Side-chain swaps in a minibinder against a MarR family regulator

The starting design was a 63-residue minibinder, and its target was a bacterial DNA-binding transcriptional regulator of the MarR family.

Target sequence: MISLTQSAARYVSKLSNKLRRKLDAFSSRKEFSGSQGRTLHFLLAQTEDIFQKDIEEEYSIRPSTATELLKQMEKNGLIVRESVAYDNRLKKIVVTEKALSYKRQVVEDLTTLEETLVKDIPEADLQVFFRVIEKMMDNLSE

Starting binder sequence: MSRRGRKYSRRGLELQAEMLKIYLRLLFARLARNEGNPGARKRIIKYIKSTIEELEEVEEELQ

Computed backbone of the complex, before any changes:
Amino acid sequence: MISLTQSAARYVSKLSNKLRRKLDAFSSRKEFSGSQGRTLHFLLAQTEDIFQKDIEEEYSIRPSTATELLKQMEKNGLIVRESVAYDNRLKKIVVTEKALSYKRQVVEDLTTLEETLVKDIPEADLQVFFRVIEKMMDNLSE
Amino acid sequence: MSRRGRKYSRRGLELQAEMLKIYLRLLFARLARNEGNPGARKRIIKYIKSTIEELEEVEEELQ
Repeated sequence: MISLTQSAARYVSKLSNKLRRKLDAFSSRKEFSGSQGRTLHFLLAQTEDIFQKDIEEEYSIRPSTATELLKQMEKNGLIVRESVAYDNRLKKIVVTEKALSYKRQVVEDLTTLEETLVKDIPEADLQVFFRVIEKMMDNLSE
Repeated sequence: MSRRGRKYSRRGLELQAEMLKIYLRLLFARLARNEGNPGARKRIIKYIKSTIEELEEVEEELQ
């Protein structure tokens, strides 16, 4: 039983849901869903090749869910899949020029979310939070 | 000159700077991939220039 005492897992889950809903609100003003907007924010922050497996891991979702999400993003012209030179069967996810046209809006939305999230939290507390959450993620890794 | 009344905190500006730097890397990678397409290269260069201008504005406000 997760007791009436504070549970890290419960708080993390609730926070994740609140963040998702906030990002969905930003994306409702666009031609793509909240899940697509959240995924676009993630892709725009990456400097390495990203594959479907990375989406599955980032959001802890089933392969079929990631497949459907990516299909919808392709349909909306936000991504394409491209073969990699070293393995023709691997398809990396590439952000399109249409998705890049949302660059400024993505930057502004993520900035606003961050400022909202950390409002009135002292920097020292944030640094402790970053260290703690990183450790929690490490604990869940194999 | 920045906008009247700062819209973003120092933390917000630092986050913007990091995102713009990452965005520039993506744009340069796309430029390299479009060596044979002058139209696409022209558009990508325009995005690079505007992104550099945005980054310069952010860095100026951070000073």

The binder met the target with an N-terminal loop and two helices. In the loop, Tyr8 and Ser9 lay against target Glu115. Helix 1 began with salt bridges from Arg11 to target Glu114 and Glu123, then laid Gln16, Met19, Ile22, Tyr23 and Leu26 along a largely nonpolar surface running from target Thr111 and Val107 to Leu44 and Ala45. Helix 2 supplied complementary charges, with Arg43 facing target Glu97 and Glu54 facing target Lys103 and Arg104.

All structures and binding changes described here were computational predictions, and none was checked by experiment. Each round applied one or more swaps to the reference, meaning the best design up to that point.

Round 1. With the starting design as the baseline, Ser50Glu left predicted affinity where it was. Ser50, on binder helix 2, had only grazed target Lys103, and the glutamate formed no lasting contact. Placing an opposite charge nearby did not produce a salt bridge in this design, and the swap was not kept.

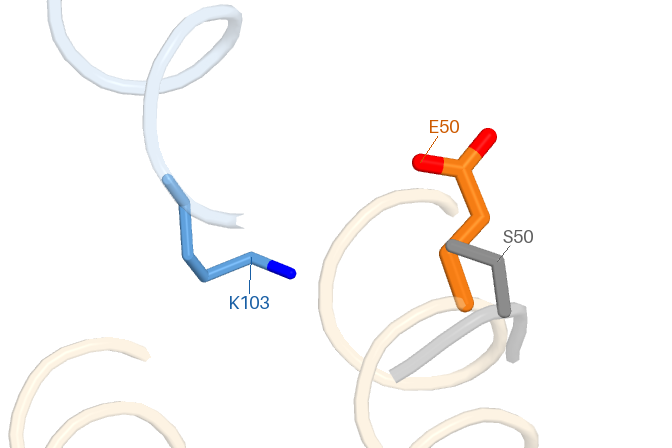
Ser50Glu beside target Lys103, with the old side chain in gray, the new one in orange and the target in blue. In every panel, a dashed line is a polar contact in that particular model; the text goes by what most predictions agree on, which may be fewer bonds.

Round 2. In silico, Tyr47Thr lowered affinity for the target sharply. Tyr47, on helix 2, had made only glancing contact with target Glu97 and Ser101, yet with threonine the binder could not be placed reliably. Such light contacts did not explain so large a loss. The ring may have supported the binder's own packing, or the β-branched threonine may have suited the helix poorly. Tyr47 stayed.

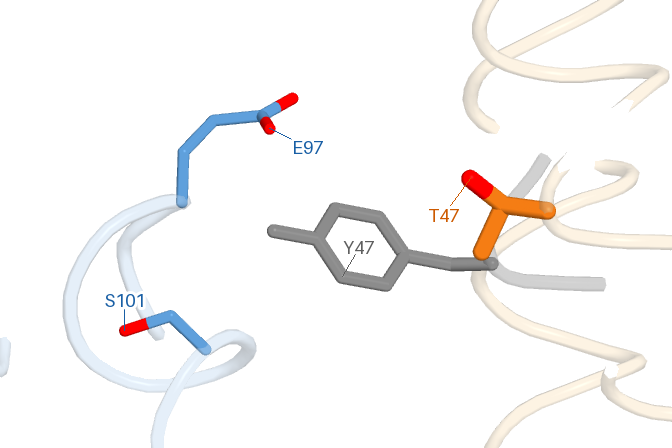
Tyr47Thr with target Glu97 and Ser101.

Round 3. Met19Arg had essentially no effect on predicted binding. Met19, in helix 1, had rested on target Val107 and Leu110, a nonpolar patch ill suited to a charged group. The arginine variant was modelled in a different pose, where the new side chain just brushed target Glu56. The tie therefore compared different arrangements and did not show that arginine fitted the original site. The reference kept methionine.

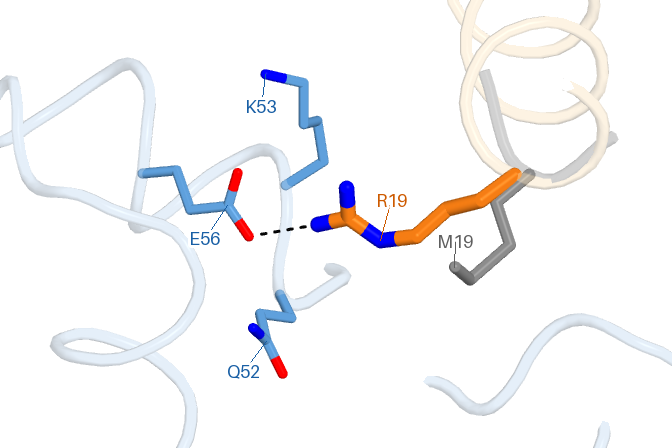
Met19Arg with target Gln52, Lys53 and Glu56, the old binder laid onto the new pose.

Round 4. Introduced into the binder, Leu26Asn gave a greatly improved predicted affinity. Leucine at this helix 1 position had simply leaned on target Leu44. Asparagine preserved that contact and added hydrogen bonds to the backbone of target Leu43 and Gln46. Its short amide probably satisfied main-chain polar groups that a hydrocarbon could only cover, a reminder to inspect the backbone around a nonpolar residue too. This variant became the reference.

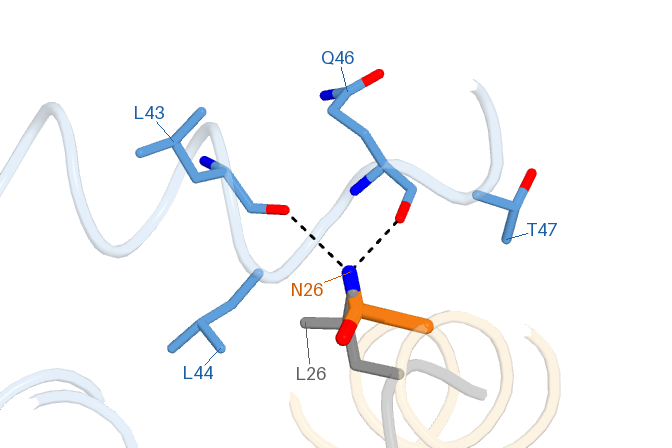
Leu26Asn with target Leu43, Leu44, Gln46 and Thr47.

Round 5. Together, Gln16Glu and Tyr23Phe were predicted to strongly disfavor complex formation. In helix 1, Gln16 had lain against target Val107 and Thr111 and hydrogen-bonded to the latter, whereas glutamate hardly reached either. Tyr23 had hydrogen-bonded to target His41 while nestling among His41, Leu44, Lys103 and Val107, of which phenylalanine retained only Leu44 and Lys103. Binder Asn26 also lost its bond to target Leu43, and binder Leu27 left target Leu100. New contacts from binder Tyr8, Arg11 and Met19 evidently did not compensate. The missing hydrogen bonds were a plausible cause, but this round could not divide the blame, and both swaps were dropped.

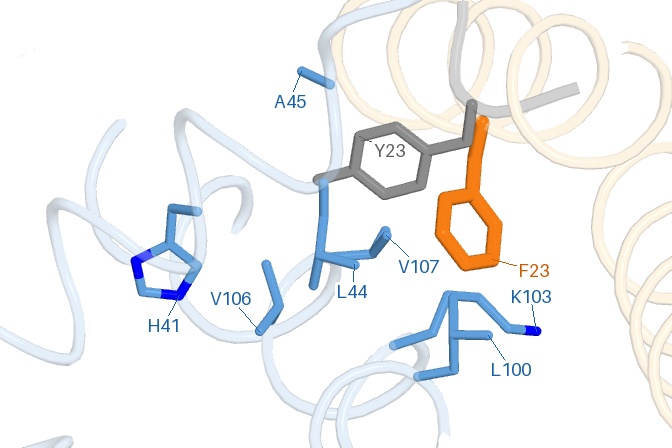
Tyr23Phe with target His41, Leu44, Ala45, Leu100, Lys103, Val106 and Val107.

Round 6. Relative to the reference, Arg30Trp seemed in the model to disfavor complex formation. Arg30, late in helix 1, had touched target Val95 and Leu100 and donated a hydrogen bond to the Val95 backbone. Tryptophan kept the packing without the bond. Elsewhere, binder Asn26 and Tyr47 gained contacts, while binder Gln16 lost its hydrogen bond to target Thr111. Accommodating the rigid, bulky indole may have shifted the helix unfavorably. The swap was set aside.

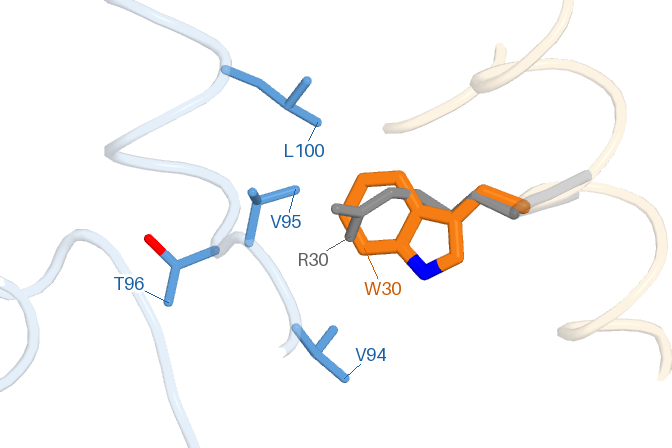
Arg30Trp with target Val94, Val95, Thr96 and Leu100.

Round 7. With the reference as the baseline, Asn26Trp lowered predicted affinity drastically. Asparagine had fitted against target Leu44 and bonded to the backbone of target Leu43 and Gln46, but tryptophan yielded no trustworthy binding arrangement. A site so close to the target's main chain probably lacked room for an indole, which also could not reproduce the amide's bonding. Asn26 was retained.

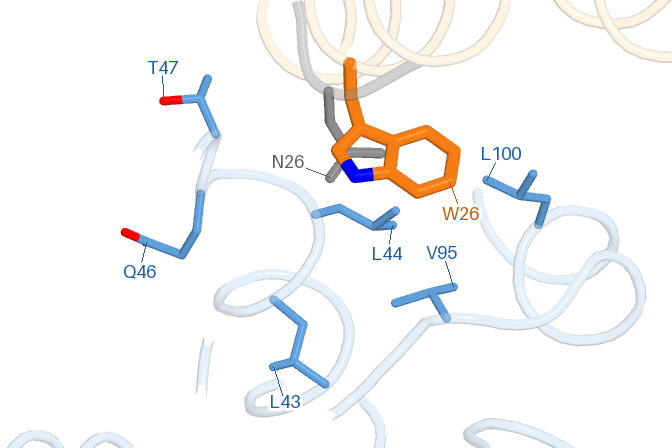
Asn26Trp with target Leu43, Leu44, Gln46, Thr47, Val95 and Leu100.

Round 8. In silico, Arg30Gln did not appreciably alter affinity. Glutamine gave up the arginine's bond to the target Val95 backbone and its packing on Val95 and Leu100, while binder Tyr47 settled against target Glu97. The arginine's contacts thus appeared dispensable, which suggested that tryptophan's bulk had mattered more in round 6 than the missing bond at this position. The reference was unchanged.

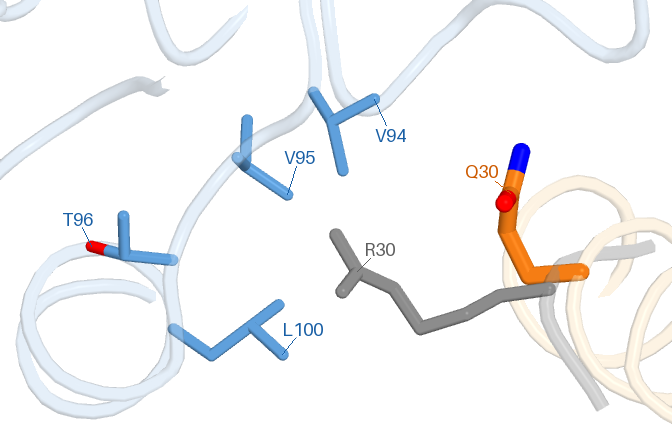
Arg30Gln with target Val94, Val95, Thr96 and Leu100.

Round 9. Leu20Tyr improved predicted binding. Leucine at this helix 1 position had scarcely reached target Val107, and the longer aromatic side chain packed against it. Helix 2 also engaged more closely: binder Ser50 hydrogen-bonded to target Lys103, binder Thr51 rested on the same lysine, and binder Glu57 formed a salt bridge with target Arg104. The gain may have come from both filling a gap and seating the neighboring helix better. Tyr20 joined Asn26 in the reference.

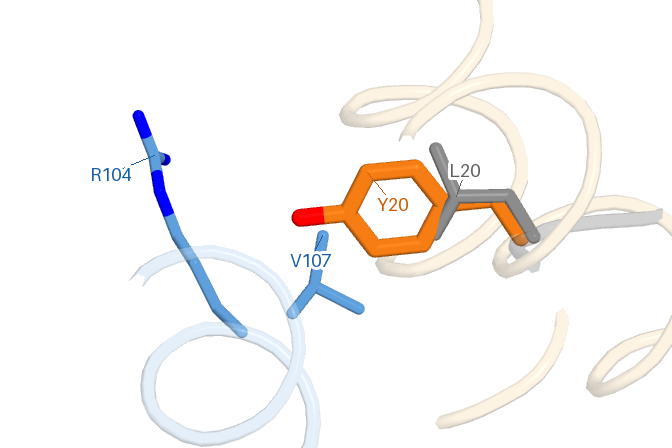
Leu20Tyr with target Arg104 and Val107.

Round 10. Introduced together, Ile22Met and Ser50Glu gave an improved computed affinity. On helix 1, methionine lay against target Ala45 as isoleucine had. On helix 2, glutamate replaced the serine's hydrogen bond to target Lys103 with a salt bridge. Ser50Glu had been neutral in round 1, but position 50 had since engaged the lysine, so a charge there may have become more useful. Neither swap was tested alone on this reference, so neither could take the credit. Both were carried forward.

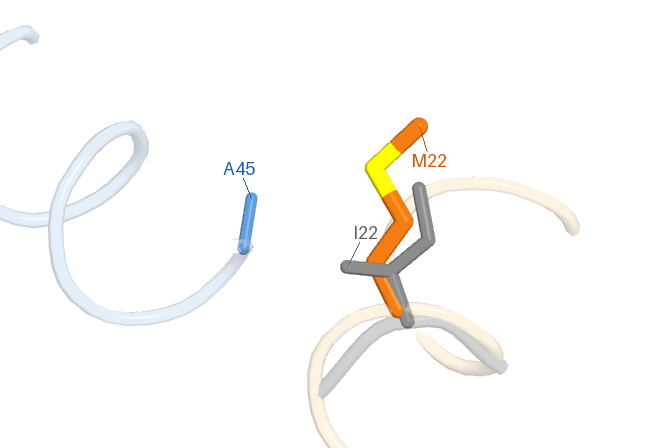
Ile22Met with target Ala45.

Round 11. Glu57Asp likely left complex formation unaffected, according to the prediction. Shortening this helix 2 side chain by one methylene removed its salt bridge to target Arg104, and binder Glu54 lost its bridge to target Lys103. Salt bridges exposed to water often contribute little, and the remaining acidic residues may have been enough. The reference kept Glu57.

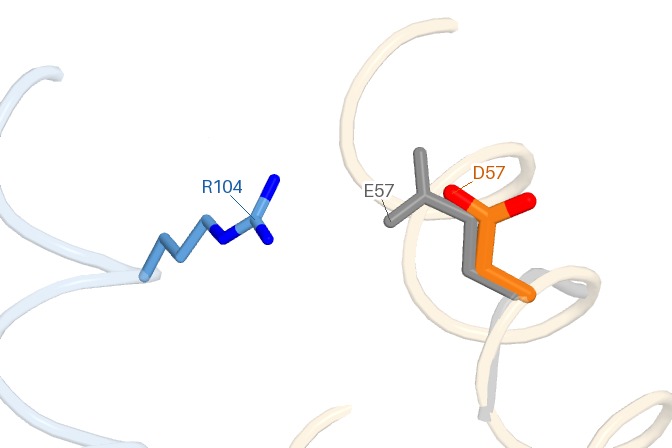
Glu57Asp with target Arg104.

Round 12. Relative to the reference, Arg6Ser with Tyr8Arg seemed to leave modelled complex formation unaffected. In the binder's loop, Ser6 lost the hydrogen bond that Arg6 had made to target Thr112. Tyr8 had covered target Glu108, Thr111 and Glu115. Arg8 stayed on Thr111, formed salt bridges with those glutamates, and hydrogen-bonded to Thr112 and the Glu108 backbone. The swaps might have offset each other, or each might have mattered little. Neither was kept.

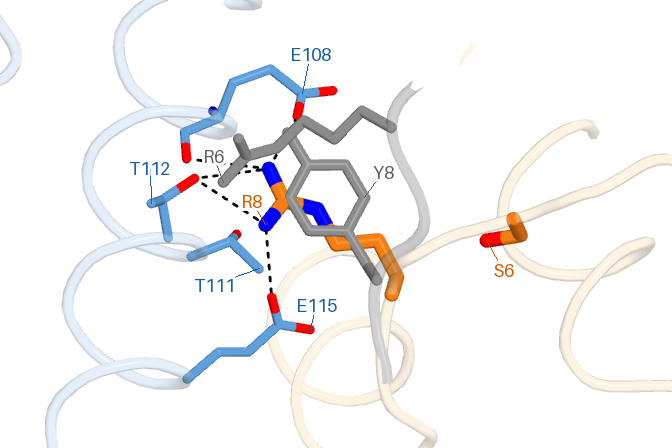
Tyr8Arg and Arg6Ser with target Glu108, Thr111, Thr112 and Glu115.

Round 13. Compared with the reference, Tyr8Arg alone kept predicted affinity at baseline. Arginine again traded the ring's packing on target Glu108 and Glu115 for the same polar network, this time with binder Arg6 present. That argued against a hidden gain in round 12. The cost of stripping water from charged groups and ordering a flexible side chain may have cancelled the new bonds. Tyr8 stayed.

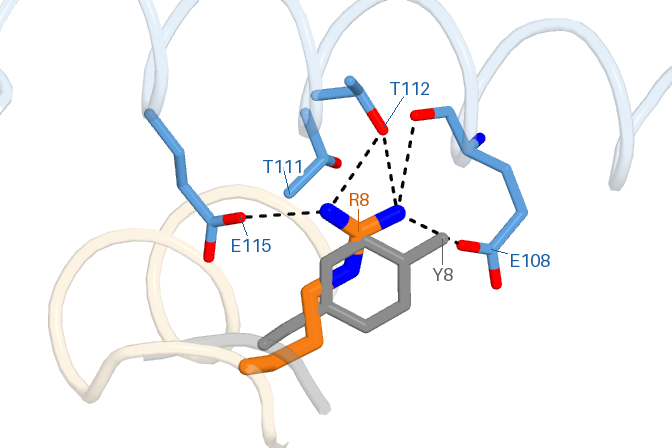
Tyr8Arg with target Glu108, Thr111, Thr112 and Glu115.

Round 14. In silico, Arg25Ser did not noticeably alter affinity for the target. Both side chains merely skimmed target Thr47, so this helix 1 position appeared to lie at the rim of the interface, where length and charge had little to act on. The swap was not adopted.

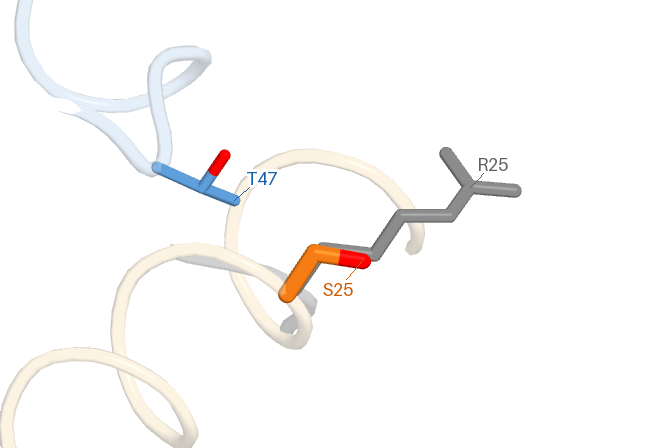
Arg25Ser with target Thr47.

Round 15. Tyr23Phe weakened predicted binding. The ring still sat among target His41, Leu44, Lys103 and Val107, but removing the hydroxyl removed the hydrogen bond to His41. With the packing preserved, that bond was the likeliest source of the difference. The loss was smaller than in round 5, hinting that Gln16Glu had added harm there, although the references differed. Tyr23 was retained.

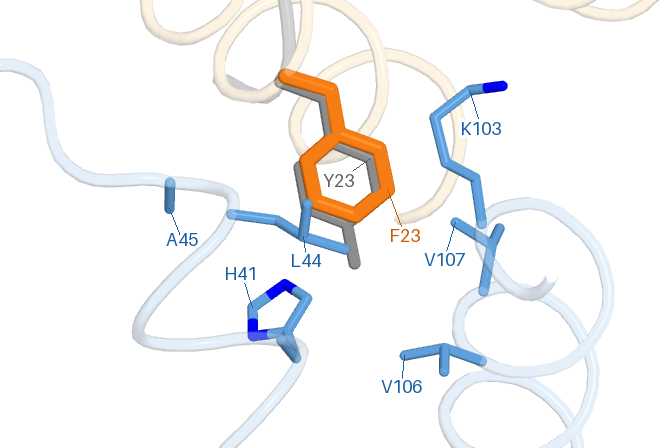
Tyr23Phe with target His41, Leu44, Ala45, Lys103, Val106 and Val107.

Round 16. Introduced into the binder, Arg25Glu and Arg43Ala gave a predicted affinity that was conserved. Position 25 still only brushed target Thr47 despite its reversed charge. On helix 2, alanine gave up the arginine's packing and salt bridge with target Glu97, while binder Tyr47 gained contact with target Ser101. The bridge was apparently expendable or compensated in this pairing, and the reference stood.

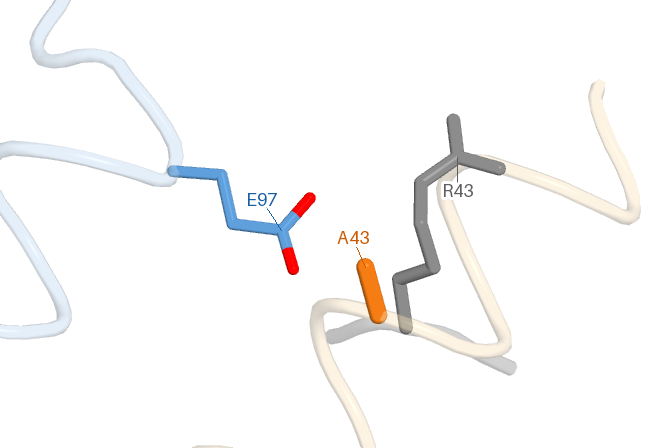
Arg43Ala with target Glu97.

The best design overall was the reference from round 10, carrying Leu20Tyr, Ile22Met, Leu26Asn and Ser50Glu. It was predicted to bind far better than the starting design, and its interface was modelled with confidence.

Final binder sequence: MSRRGRKYSRRGLELQAEMYKMYLRNLFARLARNEGNPGARKRIIKYIKETIEELEEVEEELQ

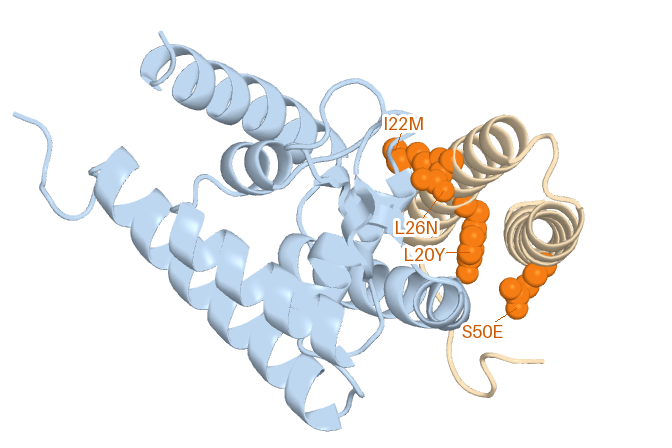
The final complex, with the target in pale blue, the binder in pale orange and the side chains that differ from the start as orange spheres.

The predictions favored a binder whose first helix combined nonpolar packing with well-placed hydrogen bonds. The clearest preferences were a small amide at position 26 for the backbone of target Leu43 and Gln46, a tyrosine at 23 with its hydroxyl on target His41, and a tyrosine at 20 to reach target Val107. Binder Gln16 and Met19 completed this face, though the evidence for them was less direct. On helix 2, the predictions favored keeping Tyr47 and presenting acidic residues to target Lys103 and Arg104, with binder Glu50 showing a benefit only when introduced alongside Met22.

The swaps to avoid, by the same predictions, were tryptophan at binder position 26 or 30, threonine at 47, and phenylalanine at 23, alone or with glutamate at 16. Arginine at 19 changed the pose without benefit. Binder positions 6, 8, 25, 43 and 57 tolerated the swaps tried, as position 30 tolerated glutamine, so adding or removing outlying salt bridges mattered less to predicted binding than the fit and hydrogen bonding of the central side chains.